Q: The target is large ribosomal subunit protein uL23, from bacteria.

Target sequence: MRDPHDIIIRPLLTEKTYGMMQDKRYTFKVAVDANKYQIKDAVEKIFDVKVKQVNTMNMRGKVKRMGANVGRRPNWKKAIVTLTSDSKAIQFFEGM

Starting binder: PPLSERDRRLIEVIMDVAMAYIQYALRRGNKRRARRLFRLLIKAYRLYKGEPGEDVEDLLEELEEIDEDEDDEEAEAKKKNQ

Folding the sequences together gives this model.
């Protein structure tokens, strides 16, 4: 099993994802090759929480200028992790 | 105007996330990322204390940019070192 910190890269924090946190839904950037079960296991280990569900989305990297050429940032994977109703909230600093 | 309760809580989460990623960056020896994140943490703390400057939305945008830029830099560094 890979190090959970290599699976869960960072929380994604926007006004939208912040609003979802009150519904115990947390959004993360995760390893592109991670599946839902690896993500669930990693989140539970890192944050000591109970995960109900994981939804993943493959995200296309943004186009950017790279010197004389136009390039695109790497594709990445987004995961929305829903906790069980009896789980504690995620504390990002203490977990990571 | 004073910070709303929502903005105060959001700034607290921003600081929580920034501190977590400073530790992570330092463990991987990425001093540049840690320095950028530390600067963001200071900005967030100053806003939390009511000092004038950037707003919460600016802090969120900067956090996203740090993440995207440093992923690109890590990829370029690996190519350069090969």
């Amino acid at each position: 099993m890979r190090d959970p910190h290599d699976i869960i890269i960072r929380p994604l924090l926007t006004e939208k994802t912040y609003g979802m946190m009150q519904d115990k839904r947390y959004t993360f950037k995760v390893a592109v090759d991670a599946n839902k079960y690896q993500i669930k296991d990693a989140v539970e280990k890192i944050f000591d929480v109970k995960v109900k569900q994981v939804n993943t989305m493959n995200m296309r990297g943004k186009v950017k200028r790279m010197g004389a050429n136009v390039g695109r940032r790497p594709n990445w994977k987004k995961a929305i992790v829903t906790l069980t109703s009896d789980s504690k909230a995620i504390q990002f600093f203490e977990g990571m | 105007p004073p910070l709303s309760e929502r903005d105060r809580r959001l700034i607290e989460v921003i600081m929580d996330v920034a501190m977590a990623y400073i530790q992570y960056a330092l463990r991987r020896g990425n001093k540049r990322r840690a320095r950028r994140l530390f600067r963001l943490l200071i900005k967030a703390y100053r806003l939390y204390k009511g000092e004038p400057g950037e707003d919460v939305e600016d802090l969120l945008e900067e956090l996203e940019e740090i993440d995207e830029d440093e992923d690109d830099e890590e990829a370029e560094a690996k190519k350069k070192n090969q």

A: All structures and outcomes here are computed predictions about the binding interface, not measurements.

Q: The starting design is the first reference. What does R27D do?

A: The binder's Arg27, in helix 1, hydrogen-bonds to the backbone of target Met96. With aspartate there, the design is less likely to bind, by the model, and has no reliable placement on the target. Aspartate probably cannot replace arginine's reach or its ability to donate hydrogen bonds.

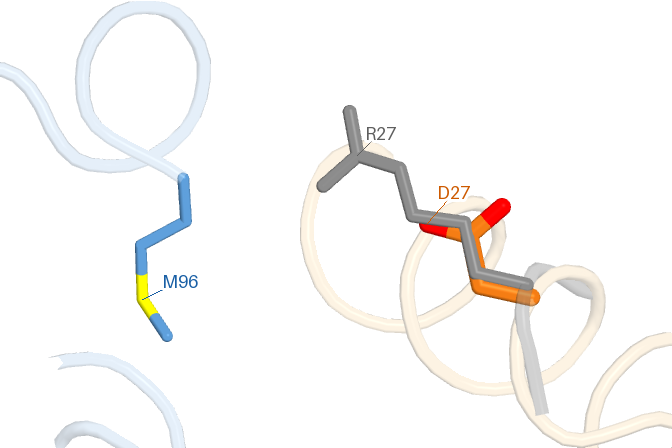
R27D overlaid on the earlier pose near target Met96, with the old side chain gray, the new one orange and target residues blue. These views use one predicted model apiece and draw its polar contacts as dashes; the discussion ignores those that don't recur across predictions.

Q: What about L10P with E57Q?

A: Binder Leu10 rests against target Tyr18, while Glu57, in helix 3, lies near the target's similarly charged Glu15. The pair comes out behind in the prediction, and its pose is uncertain. Proline may disrupt helix 1, though the two edits cannot be judged separately.

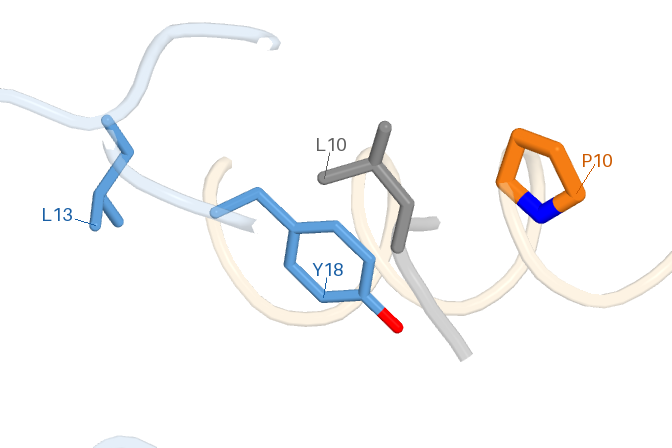
L10P beside target Leu13 and Tyr18.

Q: How does L63T fare?

A: Leu63, in the binder's helix 3, contacts target Leu13. The model rates this variant less likely to bind and cannot place it with confidence. Threonine is shorter, more polar and less suited to helices, so it plausibly covers that hydrophobic spot poorly.

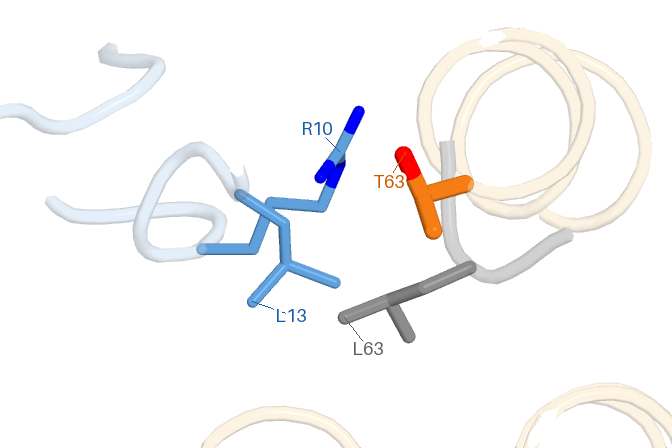
L63T with target Arg10 and Leu13.

Q: And R28I together with D71I?

A: Binder Arg28 has no consistent partner on the target, whereas Asp71 forms a salt bridge with target Lys29. This trial falls behind in the prediction, so the starting design remains the reference. No dependable pose emerges, but losing the charge pair or exposing two greasy side chains could be responsible.

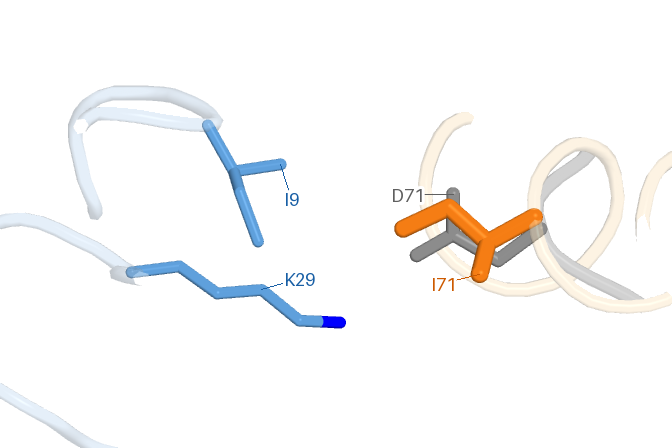
D71I near target Ile9 and Lys29.

Q: What happens with Y24R?

A: Tyr24, in the binder's helix 1, makes no lasting contact with the target. The variant is far more likely to bind, by the model, and becomes the reference. Arg24 hydrogen-bonds to the backbone of target Ile9. That new anchor seems to outweigh both the nearby positive charge of target Arg10 and a lost contact between binder Leu60 and target Thr14.

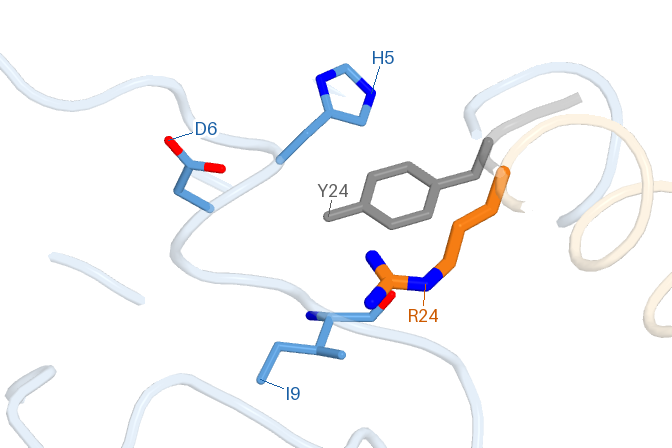
Y24R with target His5, Asp6 and Ile9.

Q: With Arg24 in place, what do D16E and M19G do?

A: Binder Asp16 hydrogen-bonds to the backbone of target Phe92 and Phe93, and binder Met19 lies against Phe93. The prediction puts this pair far behind. Glu16 keeps those hydrogen bonds, but Gly19 hardly reaches Phe93. Lost packing and glycine's tendency to loosen helices are plausible causes, although Glu16 may contribute.

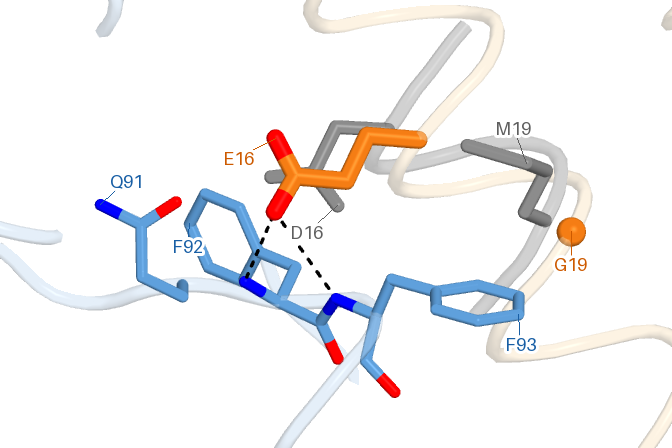
D16E and M19G beside target Gln91, Phe92 and Phe93.

Q: What about M19L alone?

A: This again replaces the binder methionine that touches target Phe93. The result is about level with the reference, and the edit is not kept. Leu19 preserves the contact, suggesting that another sizeable hydrophobic side chain can do the job.

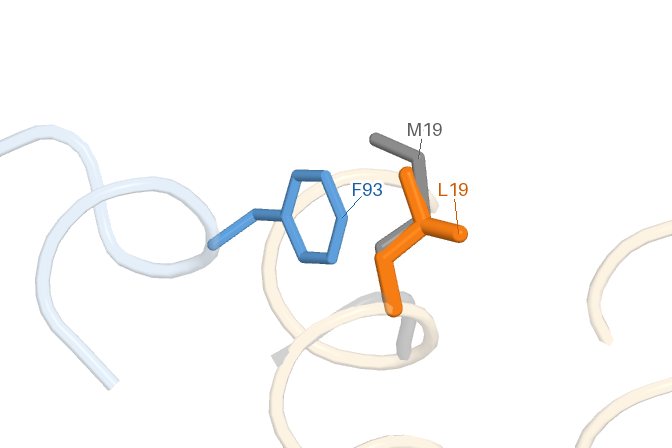
M19L next to target Phe93.

Q: How do R6M and E64D compare with the reference?

A: In the reference, binder Arg6 forms a salt bridge with target Glu15 and leans on target Tyr18, while binder Glu64 has no steady partner. By the model, the variant is far less likely to bind, and its position is unresolved. Methionine cannot supply the salt bridge, which may explain the drop, but its effect is not isolated.

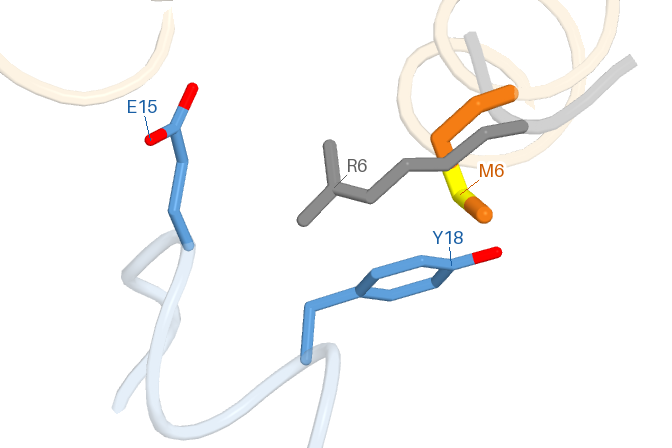
R6M with target Glu15 and Tyr18.

Q: What does D58E do?

A: Asp58, in the binder's helix 3, does not consistently touch the target. The prediction is essentially unchanged, and the reference stays. Glu58 finds no partner either, as might be expected of a conservative edit away from the interface.

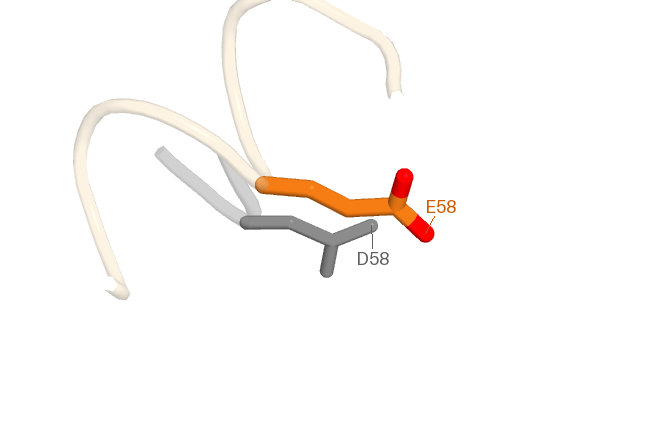
D58E, with no target residue close enough to draw.

Q: And A20W?

A: The binder's small Ala20 sits against target Phe92. The variant comes out roughly even and is not carried forward. Trp20 reaches target Ile8, Ile9, Arg10, Pro11, Phe47 and Gly95, and hydrogen-bonds to the Ile9 backbone. Meanwhile, binder Asp16 loses its hydrogen bonds to the target backbone, and binder Gln23 leaves target Phe93. The gains and losses appear to cancel.

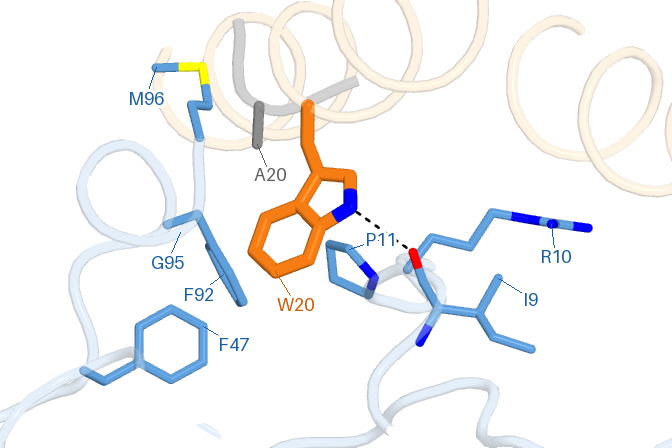
A20W among target Ile9, Arg10, Pro11, Phe47, Phe92, Gly95 and Met96.

Q: What comes of D16F with E57D?

A: Binder Asp16 holds the backbone of target Phe92 and Phe93, and binder Glu57 sits near target Glu15. This design lands far behind in the prediction, without a trustworthy pose. A phenylalanine side chain cannot make those hydrogen bonds, and Asp57 retains the negative charge. The former seems the likelier problem, though the trial does not separate them.

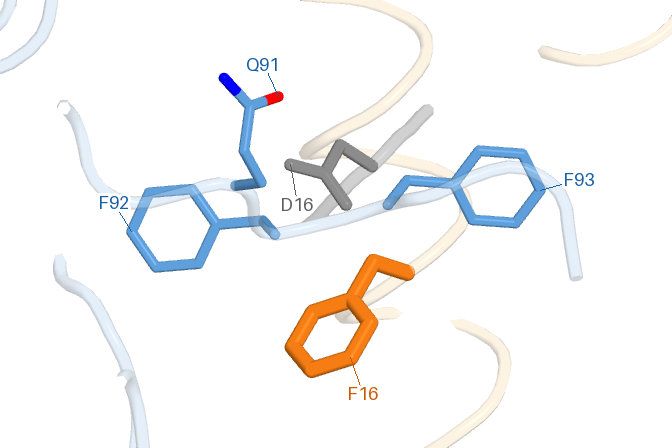
D16F near target Gln91, Phe92 and Phe93.

Q: How about E70Q?

A: Binder Glu70 forms a salt bridge with target Arg10. The edit leaves the design less likely to bind, by the model. Gln70 has no stable contact, and binder Arg24 is no longer close to Arg10. Since glutamine is about the size of glutamate, the missing charge is probably what matters.

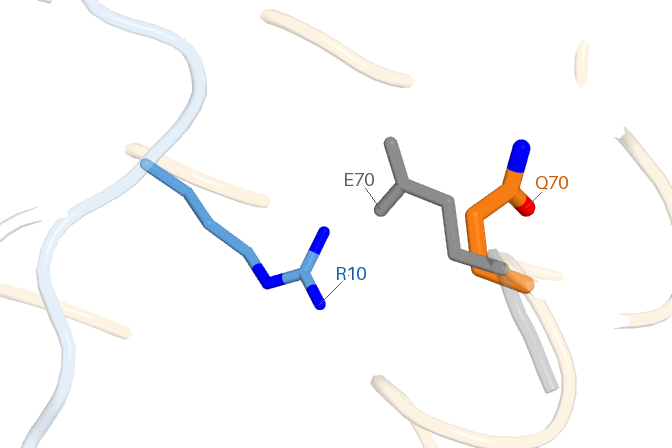
E70Q beside target Arg10.

Q: What do R6I and E64K do together?

A: Binder Arg6 engages target Glu15 and Tyr18, while binder Glu64 has no regular contact in this reference. The prediction places the pair behind. Ile6 loses the salt bridge and only grazes Tyr18, and Lys64 brings a positive charge near target Lys62. Either change could account for the setback.

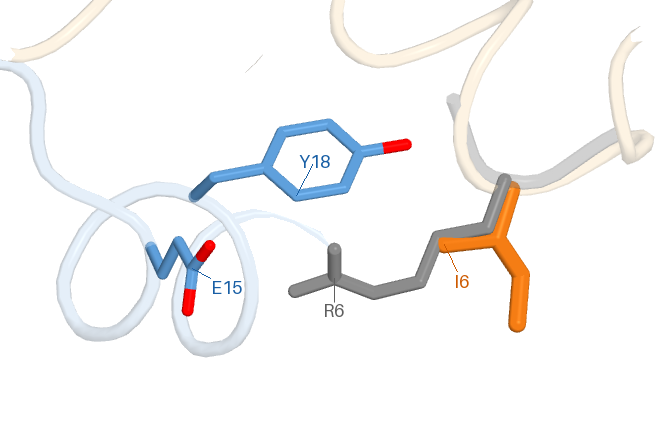
R6I with target Glu15 and Tyr18.

Q: What about Q23R with E57K?

A: Binder Gln23 touches target Phe93 and Met96 and hydrogen-bonds to the Met96 backbone, while binder Glu57 is near target Glu15. This pair comes out far ahead in the prediction, and both edits join the reference.

Arg23 keeps the packing and hydrogen-bonds to the Phe93 backbone. Lys57 has no steady partner, but the like-charge pairing is gone. Binder Leu60 and Glu64 also gain contact with target Thr14, and binder Arg24 with target Arg10. Relieved repulsion and a better fit at Phe93 may both help, so neither edit gets sole credit.

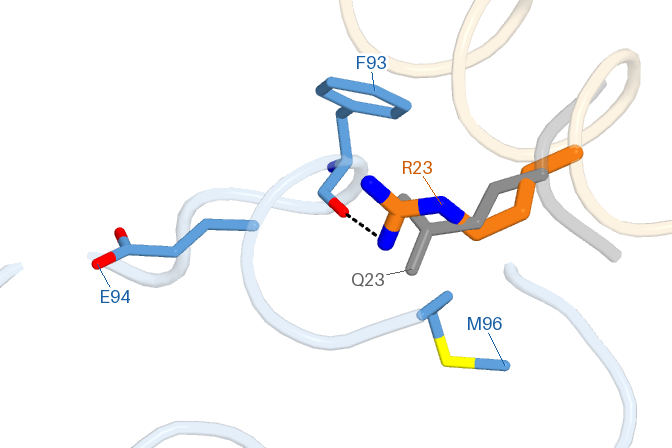
Q23R beside target Phe93, Glu94 and Met96.

Q: From there, how do D16S and D69S fare?

A: Binder Asp16 bonds to the backbone of target Phe92 and Phe93, and binder Asp69 pairs with target Arg73. The model finds the variant about as likely to bind, so the reference stands. Ser16 keeps the Phe93 hydrogen bond, Ser69 loses the salt bridge, and some other contacts shift. Perhaps a small polar residue suffices at position 16 and the Asp69 bridge is dispensable.

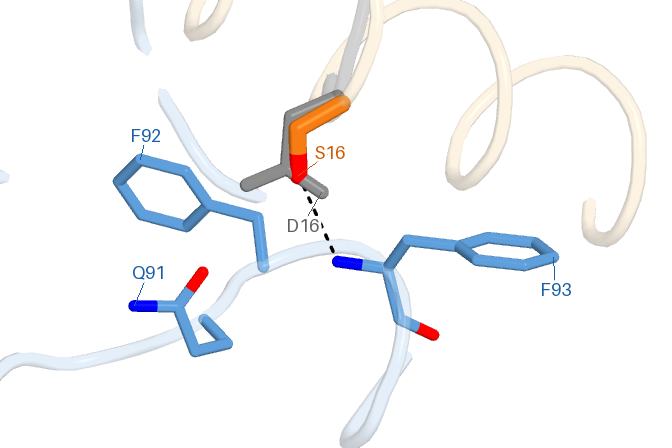
D16S with target Gln91, Phe92 and Phe93.

Q: What does Y21Q do?

A: Binder Tyr21 lies against target Arg10 and Pro11 and hydrogen-bonds to the Pro11 backbone. With glutamine, the design is more likely to bind, by the model, and becomes the reference.

Gln21 keeps only the Arg10 contact, and the binder loses some contacts with target Tyr18 and Leu13. However, binder Arg23 gains a hydrogen bond to the backbone of target Met96, and binder Arg24 settles against target Ile9, renewing its backbone bond. The smaller residue may let these neighbors fit better.

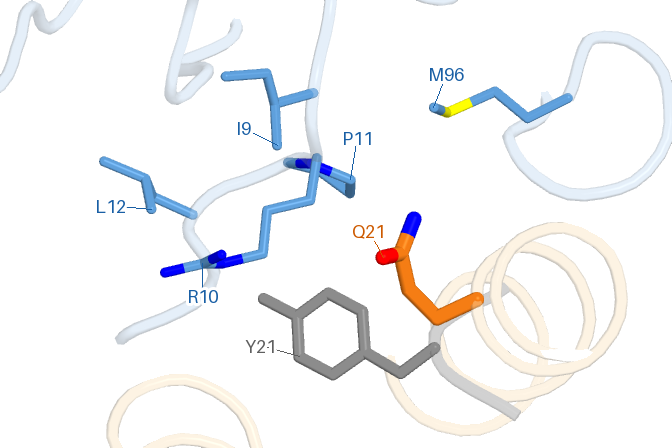
Y21Q among target Ile9, Arg10, Pro11, Leu12 and Met96.

Q: And D67E?

A: Binder Asp67 both presses against target Arg10 and forms a salt bridge with it. The edit comes out behind in the prediction and is dropped. Glu67 keeps both interactions, but binder Glu70 loses its bridge to Arg10, and binder Arg23 its bond to target Met96. The extra length may unsettle this network, even though binder Arg33 no longer sits near the like charge of Arg10.

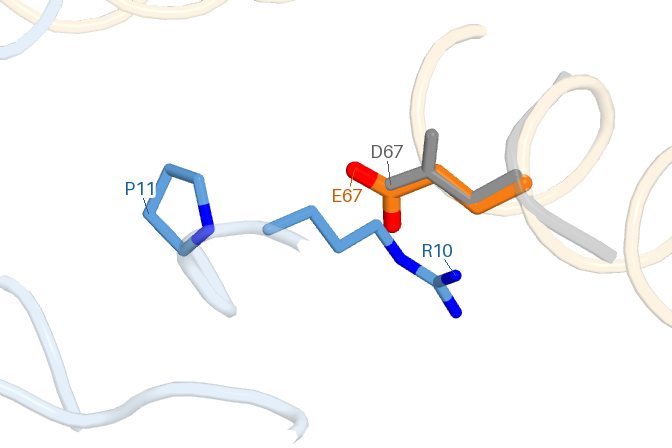
D67E next to target Arg10 and Pro11.

Q: Which design is best overall?

A: The one carrying Y21Q, Q23R, Y24R and E57K. It is far more likely to bind than the start, by the model, and its interface is predicted with confidence.

Final binder: PPLSERDRRLIEVIMDVAMAQIRRALRRGNKRRARRLFRLLIKAYRLYKGEPGEDVKDLLEELEEIDEDEDDEEAEAKKKNQ

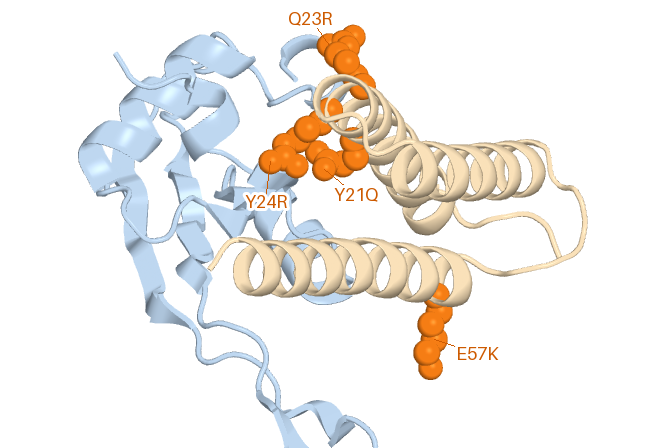
The final complex, with the target pale blue, the binder pale orange and side chains that differ from the start as orange spheres.

Q: What does this target want from a binder?

A: The predictions favor hydrophobic side chains at binder positions 10, 13, 14, 60 and 63, covering the target patch around Leu13 and Tyr18, and at 17, 19 and 20, against target Phe92 and Phe93. They also favor hydrogen bonds to exposed target backbone, from arginines at 23, 24 and 27 and a small polar residue at 16. Glutamine is preferred to tyrosine at 21.

Around that core, they favor complementary charges. Binder Arg6 faces target Glu15, while acidic residues at 64, 67, 68, 70, 71 and 72 meet the target's arginines and lysines. Aspartate is preferred at 67, and lysine at 57 is supported only alongside Arg23.

The predictions argue against shrinking Leu63 to threonine, reversing the charge at 27 or neutralizing Glu70. Paired edits also cast doubt on proline or glycine in helix 1, phenylalanine at 16 and uncharged residues at 6. Extra bulk, as at 20, brings no predicted gain when existing hydrogen bonds are lost along the way.